Biochemist: The target is a DUF86 domain-containing protein from Pseudomonadota: MKAETRDAAHLWDMREFARQSHRLVRRIAFARLQKDAVRRLALERALELLGEAARRVSSAFQVAHPEIDWRAIVGQRNVIAHAYGEISHRRLYDAARDRVPGLVASLDRLLGKD

The starting minibinder is: NEVDKEINELIETLKKIKKSLDKGEVKFQDVNDLLTTMSKFHKLAVDPEISKTKLFKKFKKLFEKVSKKVDEYFDKLDQ

A model of the two together, with the target as the first chain:
């Protein structure tokens, strides 16, 4: 598989996991997320998979596309790996609600709005 | 072959998720399985030798249907 094809697959994953993370929280306040264990765990998983996909995008592609905050996206995965309690859930909620829509828009442009 | 086996396993996973949706009892494992299936769907979809097959098209149709139902499940909880 060519490098361009591998990056495209990872970008597709990023966009889909980002979309799912936003859908999980877009209509609820944080307090409701804390009460909904299934949704909370699903959010954690979606953001973990987003970060993993981002980590697998080639360094050359990341350097060429600084409009995506690669360090923040990969760092979100690290928060999940080390996180305990409400503070980590607040950060994941805020990311999925407020920052992910911009990321999805960037990925749409890079993938040609497929 | 190995690709057909993988696709059939993904179809069975989607059927299990659909059963949970039909009961109104979606668990974390159902959402986790859907997210995993989503990643595998896209990897298969980029290969024209796979994506043109009848088996893949069956999988795609089921994946899209179950994904929509999971979104609807959460939307109903939010009302």
């Amino acid at each position: 598989m060519k490098a361009e094809t591998r990056d495209a697959a990872h970008l597709w994953d990023m966009r889909e996991f980002a979309r799912q993370s936003h859908r999980l929280v877009r209509r609820i306040a944080f307090a409701r997320l804390q009460k909904d264990a299934v949704r909370r765990l699903a959010l954690e998983r979606a953001l973990e998979l987003l970060g993993e996909a981002a980590r697998r995008v080639s360094s050359a592609f990341q350097v060429a596309h600084p409009e995506i905050d690669w360090r923040a996206i990969v760092g979100q995965r690290n928060v999940i790996a080390h996180a305990y309690g409400e503070i980590s859930h607040r950060r994941l909620y805020d990311a999925a609600r407020d920052r992910v829509p911009g990321l999805v828009a960037s990925l749409d442009r890079l993938l040609g709005k497929d | 072959n190995e690709v057909d086996k993988e696709i059939n396993e993904l179809i069975e996973t989607l059927k299990k998720i659909k059963k949970s949706l039909d009961k109104g009892e979606v668990k974390f494992q159902d959402v986790n399985d859907l997210l995993t299936t989503m990643s595998k769907f896209h990897k298969l979809a980029v290969d024209p030798e796979i994506s043109k097959t009848k088996l893949f098209k069956k999988f795609k149709k089921l994946f899209e249907k179950v994904s929509k139902k999971v979104d609807e499940y959460f939307d109903k909880l939010d009302q």

Where do they meet?

Structural biologist: Binder helices 2 and 4 lie across a mostly helical surface. Target F17, L24, A42, A46 and L49 offer nonpolar patches, bordered by acidic D13 and E16 and several arginines. All structures here are computed, and every effect on binding is a prediction from how the modelled interface is rated, not a measurement.

Biochemist: Take binder mutations V26D and V31R. V26 grazes target V38 from a loop, and V31 rests on target A42.

Structural biologist: The modelled interaction gets much weaker, with no reliable pose. Charges may suit these nonpolar spots poorly, though either mutation could be responsible.

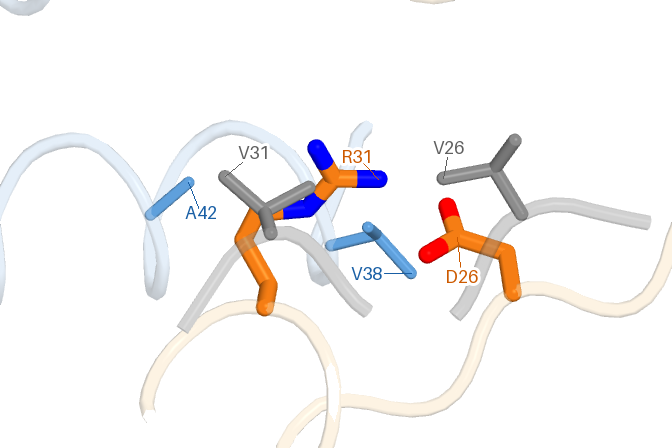
V26D and V31R near target V38 and A42, with old side chains gray, new ones orange and target residues blue. Dashes in these pictures mark polar contacts in a single prediction; the text follows the consensus of the predictions, so the two can differ.

Biochemist: And S39F with F74I? S39 hydrogen-bonds to target D13, while F74 contacts target L24 and R39.

Structural biologist: Again the modelled interaction is far weaker and the placement uncertain. Phenylalanine cannot replace that hydrogen bond, and isoleucine may fit differently.

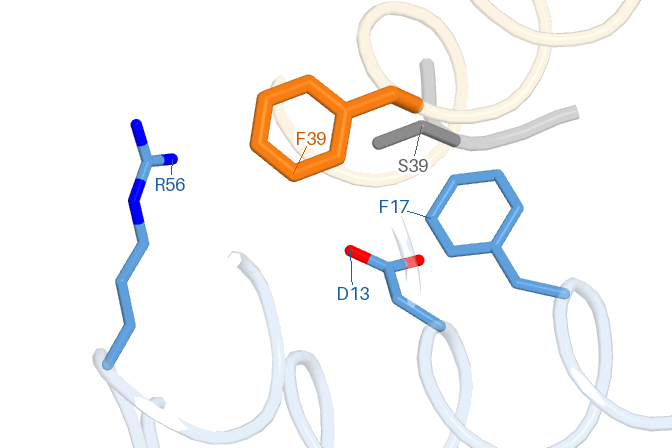
S39F with target D13, F17 and R56.

Biochemist: What about S67K, on helix 4? The serine has no steady target contact.

Structural biologist: The modelled interaction strengthens, making this the running best. K67 hydrogen-bonds to target Q20, and binder H42 gains a bond to target D13. Lysine's reach probably helps, despite the like charge of target R23 nearby.

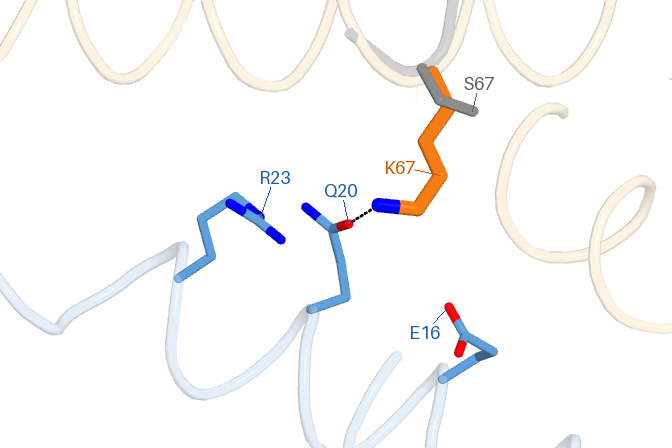
S67K with target E16, Q20 and R23.

Biochemist: L35V? That helix 2 leucine touches target F17, Q20, R45, A46 and L49.

Structural biologist: It greatly weakens the modelled interaction, and no dependable pose emerges. Valine is probably too short to fill this pocket.

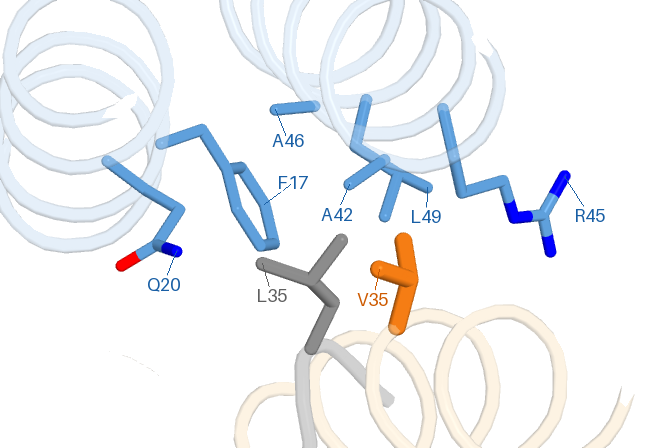
L35V amid target F17, Q20, R45, A46 and L49.

Biochemist: Now F28H, L35N, T36V and D78E. L35 occupies that pocket. Among target residues, F28 covers L41, A42 and R45, T36 brushes R45, and D78 meets R27, I28, R32 and R39.

Structural biologist: The modelled interaction weakens. N35 hydrogen-bonds to target Q20 but leaves F17 and A46, H28 keeps only L41, and E78 forms no salt bridges. Any of these losses could contribute.

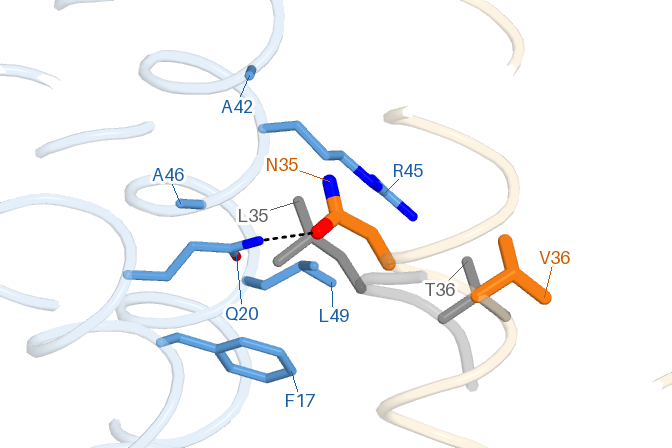
L35N and T36V near target F17, Q20, R45 and L49.

Biochemist: F74L alone, where the ring lies against target L24 and R39?

Structural biologist: A much weaker modelled interaction, without a trustworthy pose. This design seems to need the ring's broader surface.

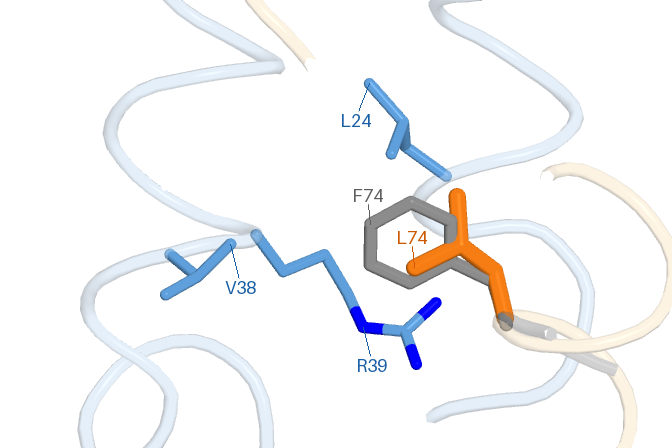
F74L with target L24, V38 and R39.

Biochemist: Consider N8D, K27T, K43A and K67S. N8 has no steady contact, K27 skims target V38, K43 sits near target R56, and K67 bonds to target Q20.

Structural biologist: Together they weaken the modelled interaction. Binder positions 67 and 71 both lose hydrogen bonds to Q20, a plausible cause, though not an isolated one.

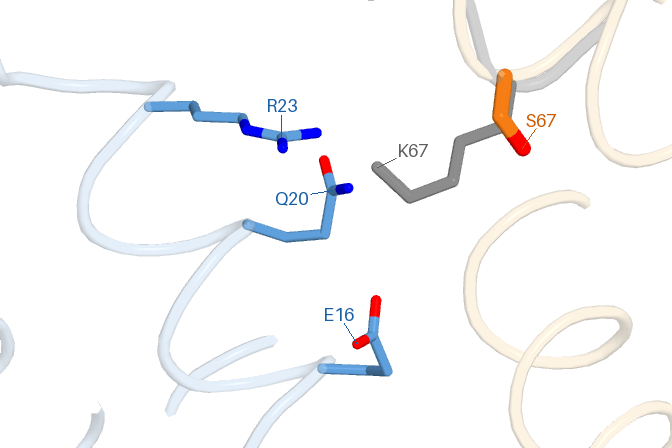
K67S with target E16, Q20 and R23.

Biochemist: V70Y with D71E? V70 makes no lasting contact, while D71 bonds to target Q20 and pairs with R23.

Structural biologist: The modelled interaction becomes much stronger, and this is the new running best. E71 still engages Q20 and R23, Y70 lightly touches the target, and binder F41 and H42 gain contacts with target W12. Glutamate's extra length may let the helices settle better, but the mutations come as a pair.

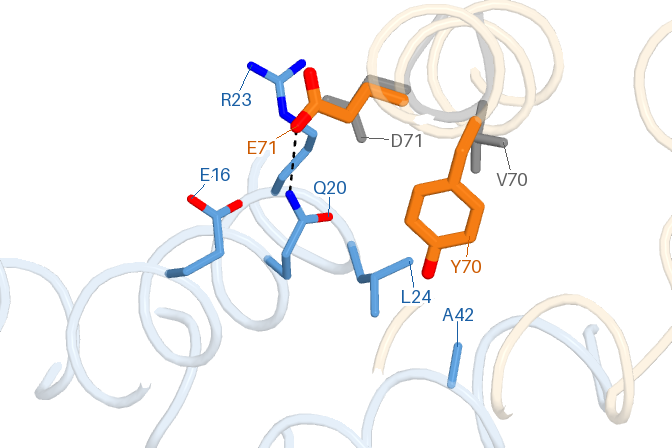
D71E and V70Y with target Q20, R23, L24 and A42.

Biochemist: Next, K18E, M38I, K43A and F74L. K18 is off the interface, M38 contacts target E16, F17 and Q20, K43 neighbors target R56, and F74 meets target L24 and R39.

Structural biologist: This variant strengthens the modelled interaction and becomes the running best. I38 keeps E16 and F17, L74 rests on R23 and L24, and A43 may relieve repulsion from R56. No single mutation can take the credit. F74L was costly alone, so its effect evidently depends on the surrounding sequence.

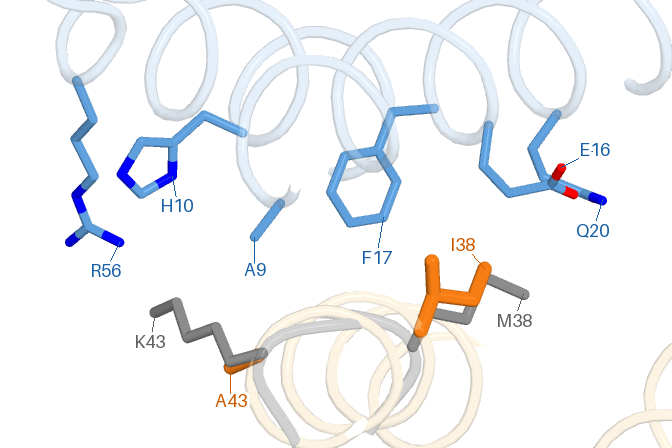
M38I and K43A near target A9, E16, F17 and R56.

Biochemist: What does Y70G do? The tyrosine just brushes target Q20 and L24.

Structural biologist: The modelled interaction is about the same, so the running best stands. Glycine makes no steady contact. The ring looks dispensable here, hinting that D71E mattered more earlier.

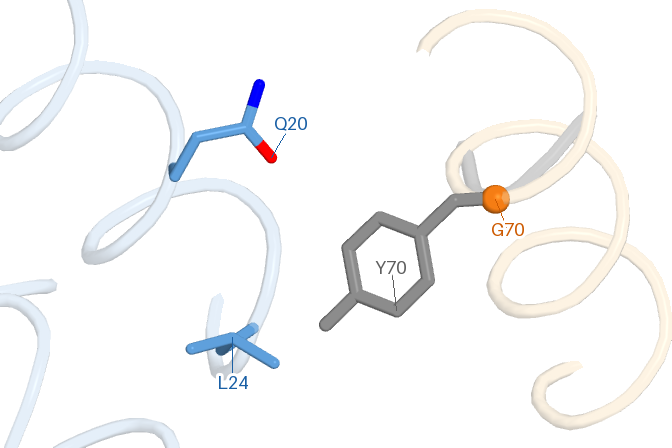
Y70G with target Q20 and L24.

Biochemist: And Y70A, at that same spot, with Q79D? Terminal Q79 grazes target R27.

Structural biologist: Little changes in the modelled interaction. A70 loses touch, and D79 forms a salt bridge with R27. An exposed pair at the chain's end may be worth little.

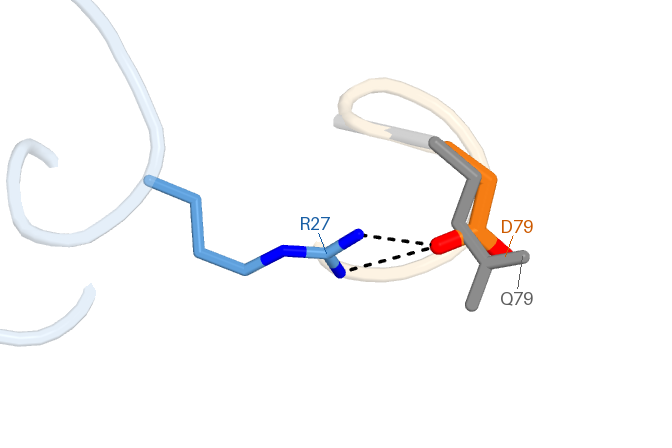
Q79D with target R27.

Biochemist: I38Y? The isoleucine sits against target E16 and F17.

Structural biologist: The modelled interaction gets far weaker. Y38 hydrogen-bonds to target Q20 but leaves F17, and binder S39 and H42 lose contacts with target D13. The bulky ring probably displaces helix 2.

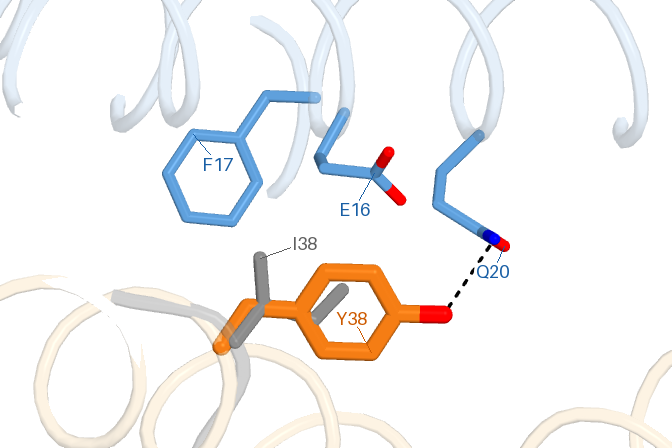
I38Y with target E16, F17 and Q20.

Biochemist: Suppose L35V comes with E71F. L35 fills its pocket, and E71 engages target Q20 and R23.

Structural biologist: The modelled interaction weakens sharply, leaving no convincing pose. That echoes L35V alone, so it says little about E71F.

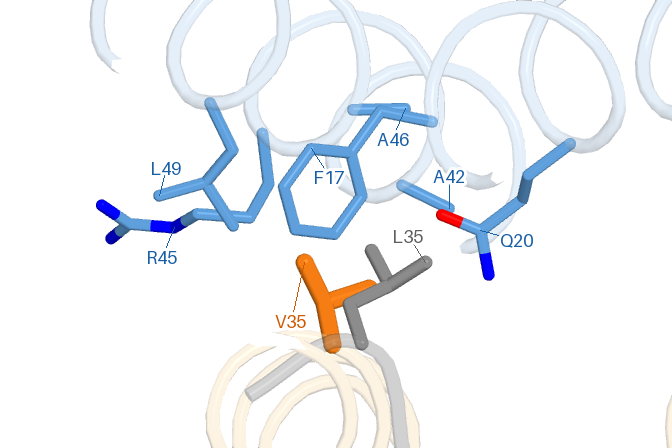
L35V beside target F17, Q20, A46 and L49.

Biochemist: V31I and Y70N? V31 contacts target A42, and Y70 skirts target Q20 and L24.

Structural biologist: The modelled interaction holds roughly steady. I31 keeps A42, apparently a suitable nonpolar match, and N70 only grazes Q20. Binder S39 and E71 lose their hydrogen bonds to D13 and Q20, so neither bond seems essential.

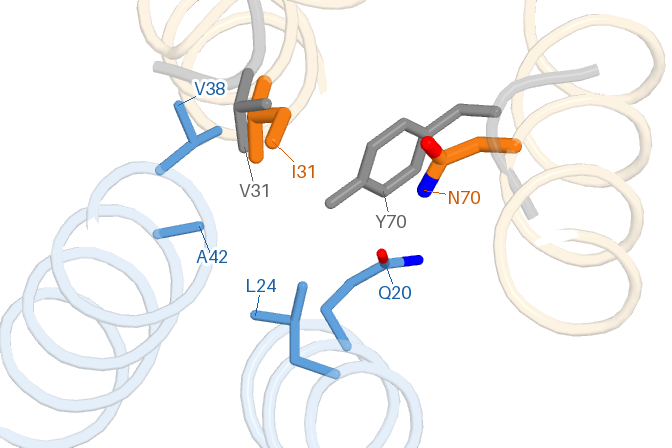
V31I and Y70N with target Q20, L24, V38 and A42.

Biochemist: Then F28N, N32F, E71F and D75G. On the target, F28 covers L41, A42 and R45, N32 bonds to R45, E71 holds Q20 and R23, and D75 pairs with R26 and R27.

Structural biologist: The modelled interaction is much weaker, and the binder shifts. F32 takes over target L41 and A42, while F71 lands on W12, E16 and F17. Losing several anchors together probably lets it slide.

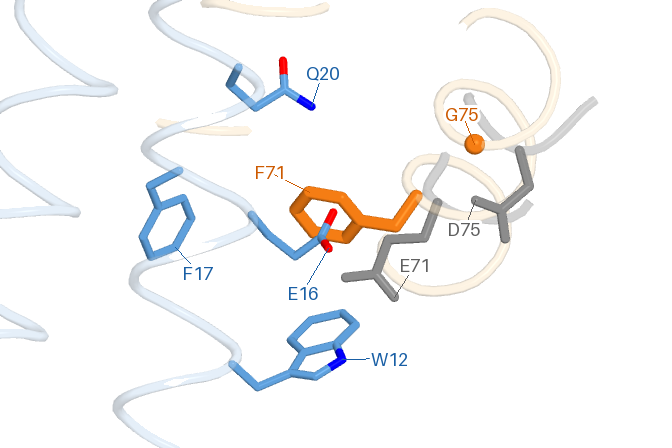
E71F and D75G near target W12, E16, F17 and Q20, with the old binder laid onto the new pose.

Biochemist: What of I38V with D75G? I38 touches target E16 and F17, and D75 has those two salt bridges.

Structural biologist: The modelled interaction is essentially unchanged. V38 keeps both contacts and G75 makes none, so the bridges to target R26 and R27 appear expendable.

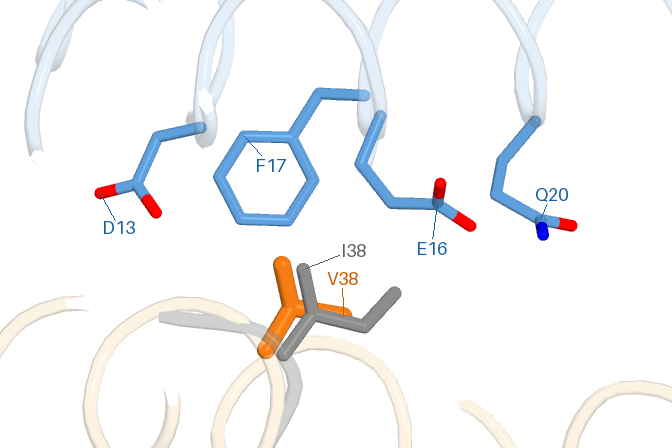
I38V with target D13, E16, F17 and Q20.

Biochemist: V46F and Q79Y? V46 nestles against target T5, A9 and W12, and Q79 skims target R27.

Structural biologist: This pair makes the modelled interaction weaker. F46 adds target A8, and Y79 still only skims R27. The contacts don't explain the decline.

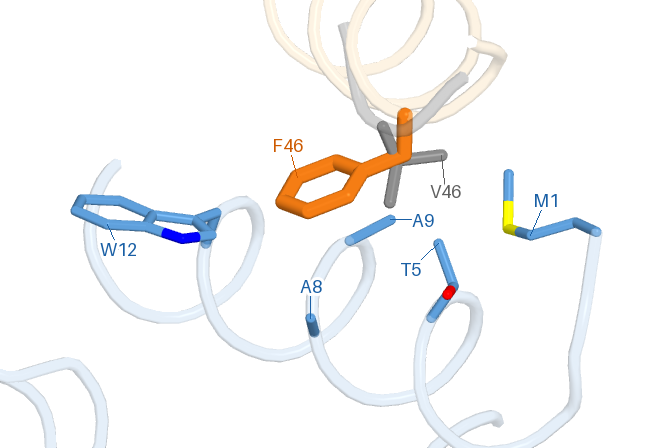
V46F with target T5, A8, A9 and W12.

Biochemist: And L35F with A45R? L35 sits in its pocket, and A45 lightly meets target W12.

Structural biologist: No real change in the modelled interaction. F35 keeps the leucine's partners, and binder R45 lies against W12. The pocket seems to accept a larger hydrophobic side chain.

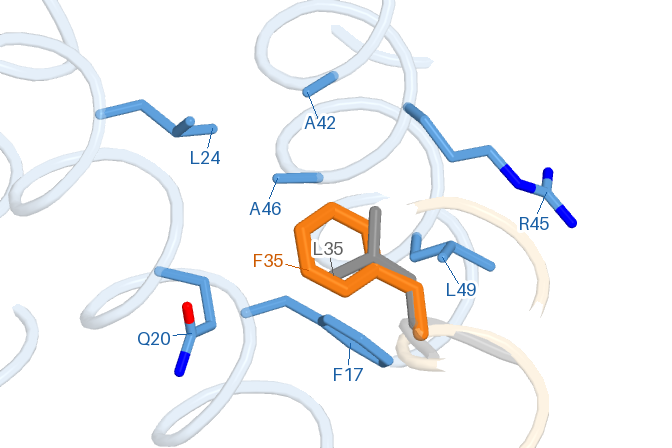
L35F amid target F17, Q20, R45, A46 and L49.

Biochemist: Which design comes out best overall?

Structural biologist: The one carrying K18E, M38I, K43A, S67K, V70Y, D71E and F74L: NEVDKEINELIETLKKIEKSLDKGEVKFQDVNDLLTTISKFHALAVDPEISKTKLFKKFKKLFEKVKKKYEEYLDKLDQ

Its predicted interface is confident, and its modelled interaction is much stronger than the starting design's.

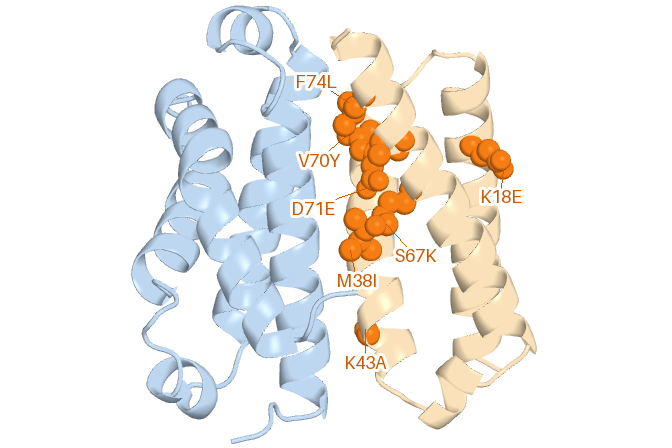
The final complex, target pale blue and binder pale orange, with side chains that differ from the start as orange spheres.

Biochemist: So what does this target want from a binder?

Structural biologist: The predictions favor a hydrophobic core on binder helix 2: leucine or phenylalanine at 35, valine or isoleucine at 31, and an aliphatic side chain at 38. The best design also keeps F28 on target L41, S39 and H42 at target D13, and V46 by target W12.

On helix 4, they favor long charged side chains, with K67 now pairing with target E16, and E71 with R23. Binder D78 meets target R32 and R39, and position 74 covers L24, with leucine suiting only some backgrounds. Positions 70 and 75 appear forgiving.

The clearest things to avoid are valine at 35 and tyrosine at 38. Charges at 26 and 31, and phenylalanine at 39, 46 or 71, are also suspect, though they appear only alongside other mutations.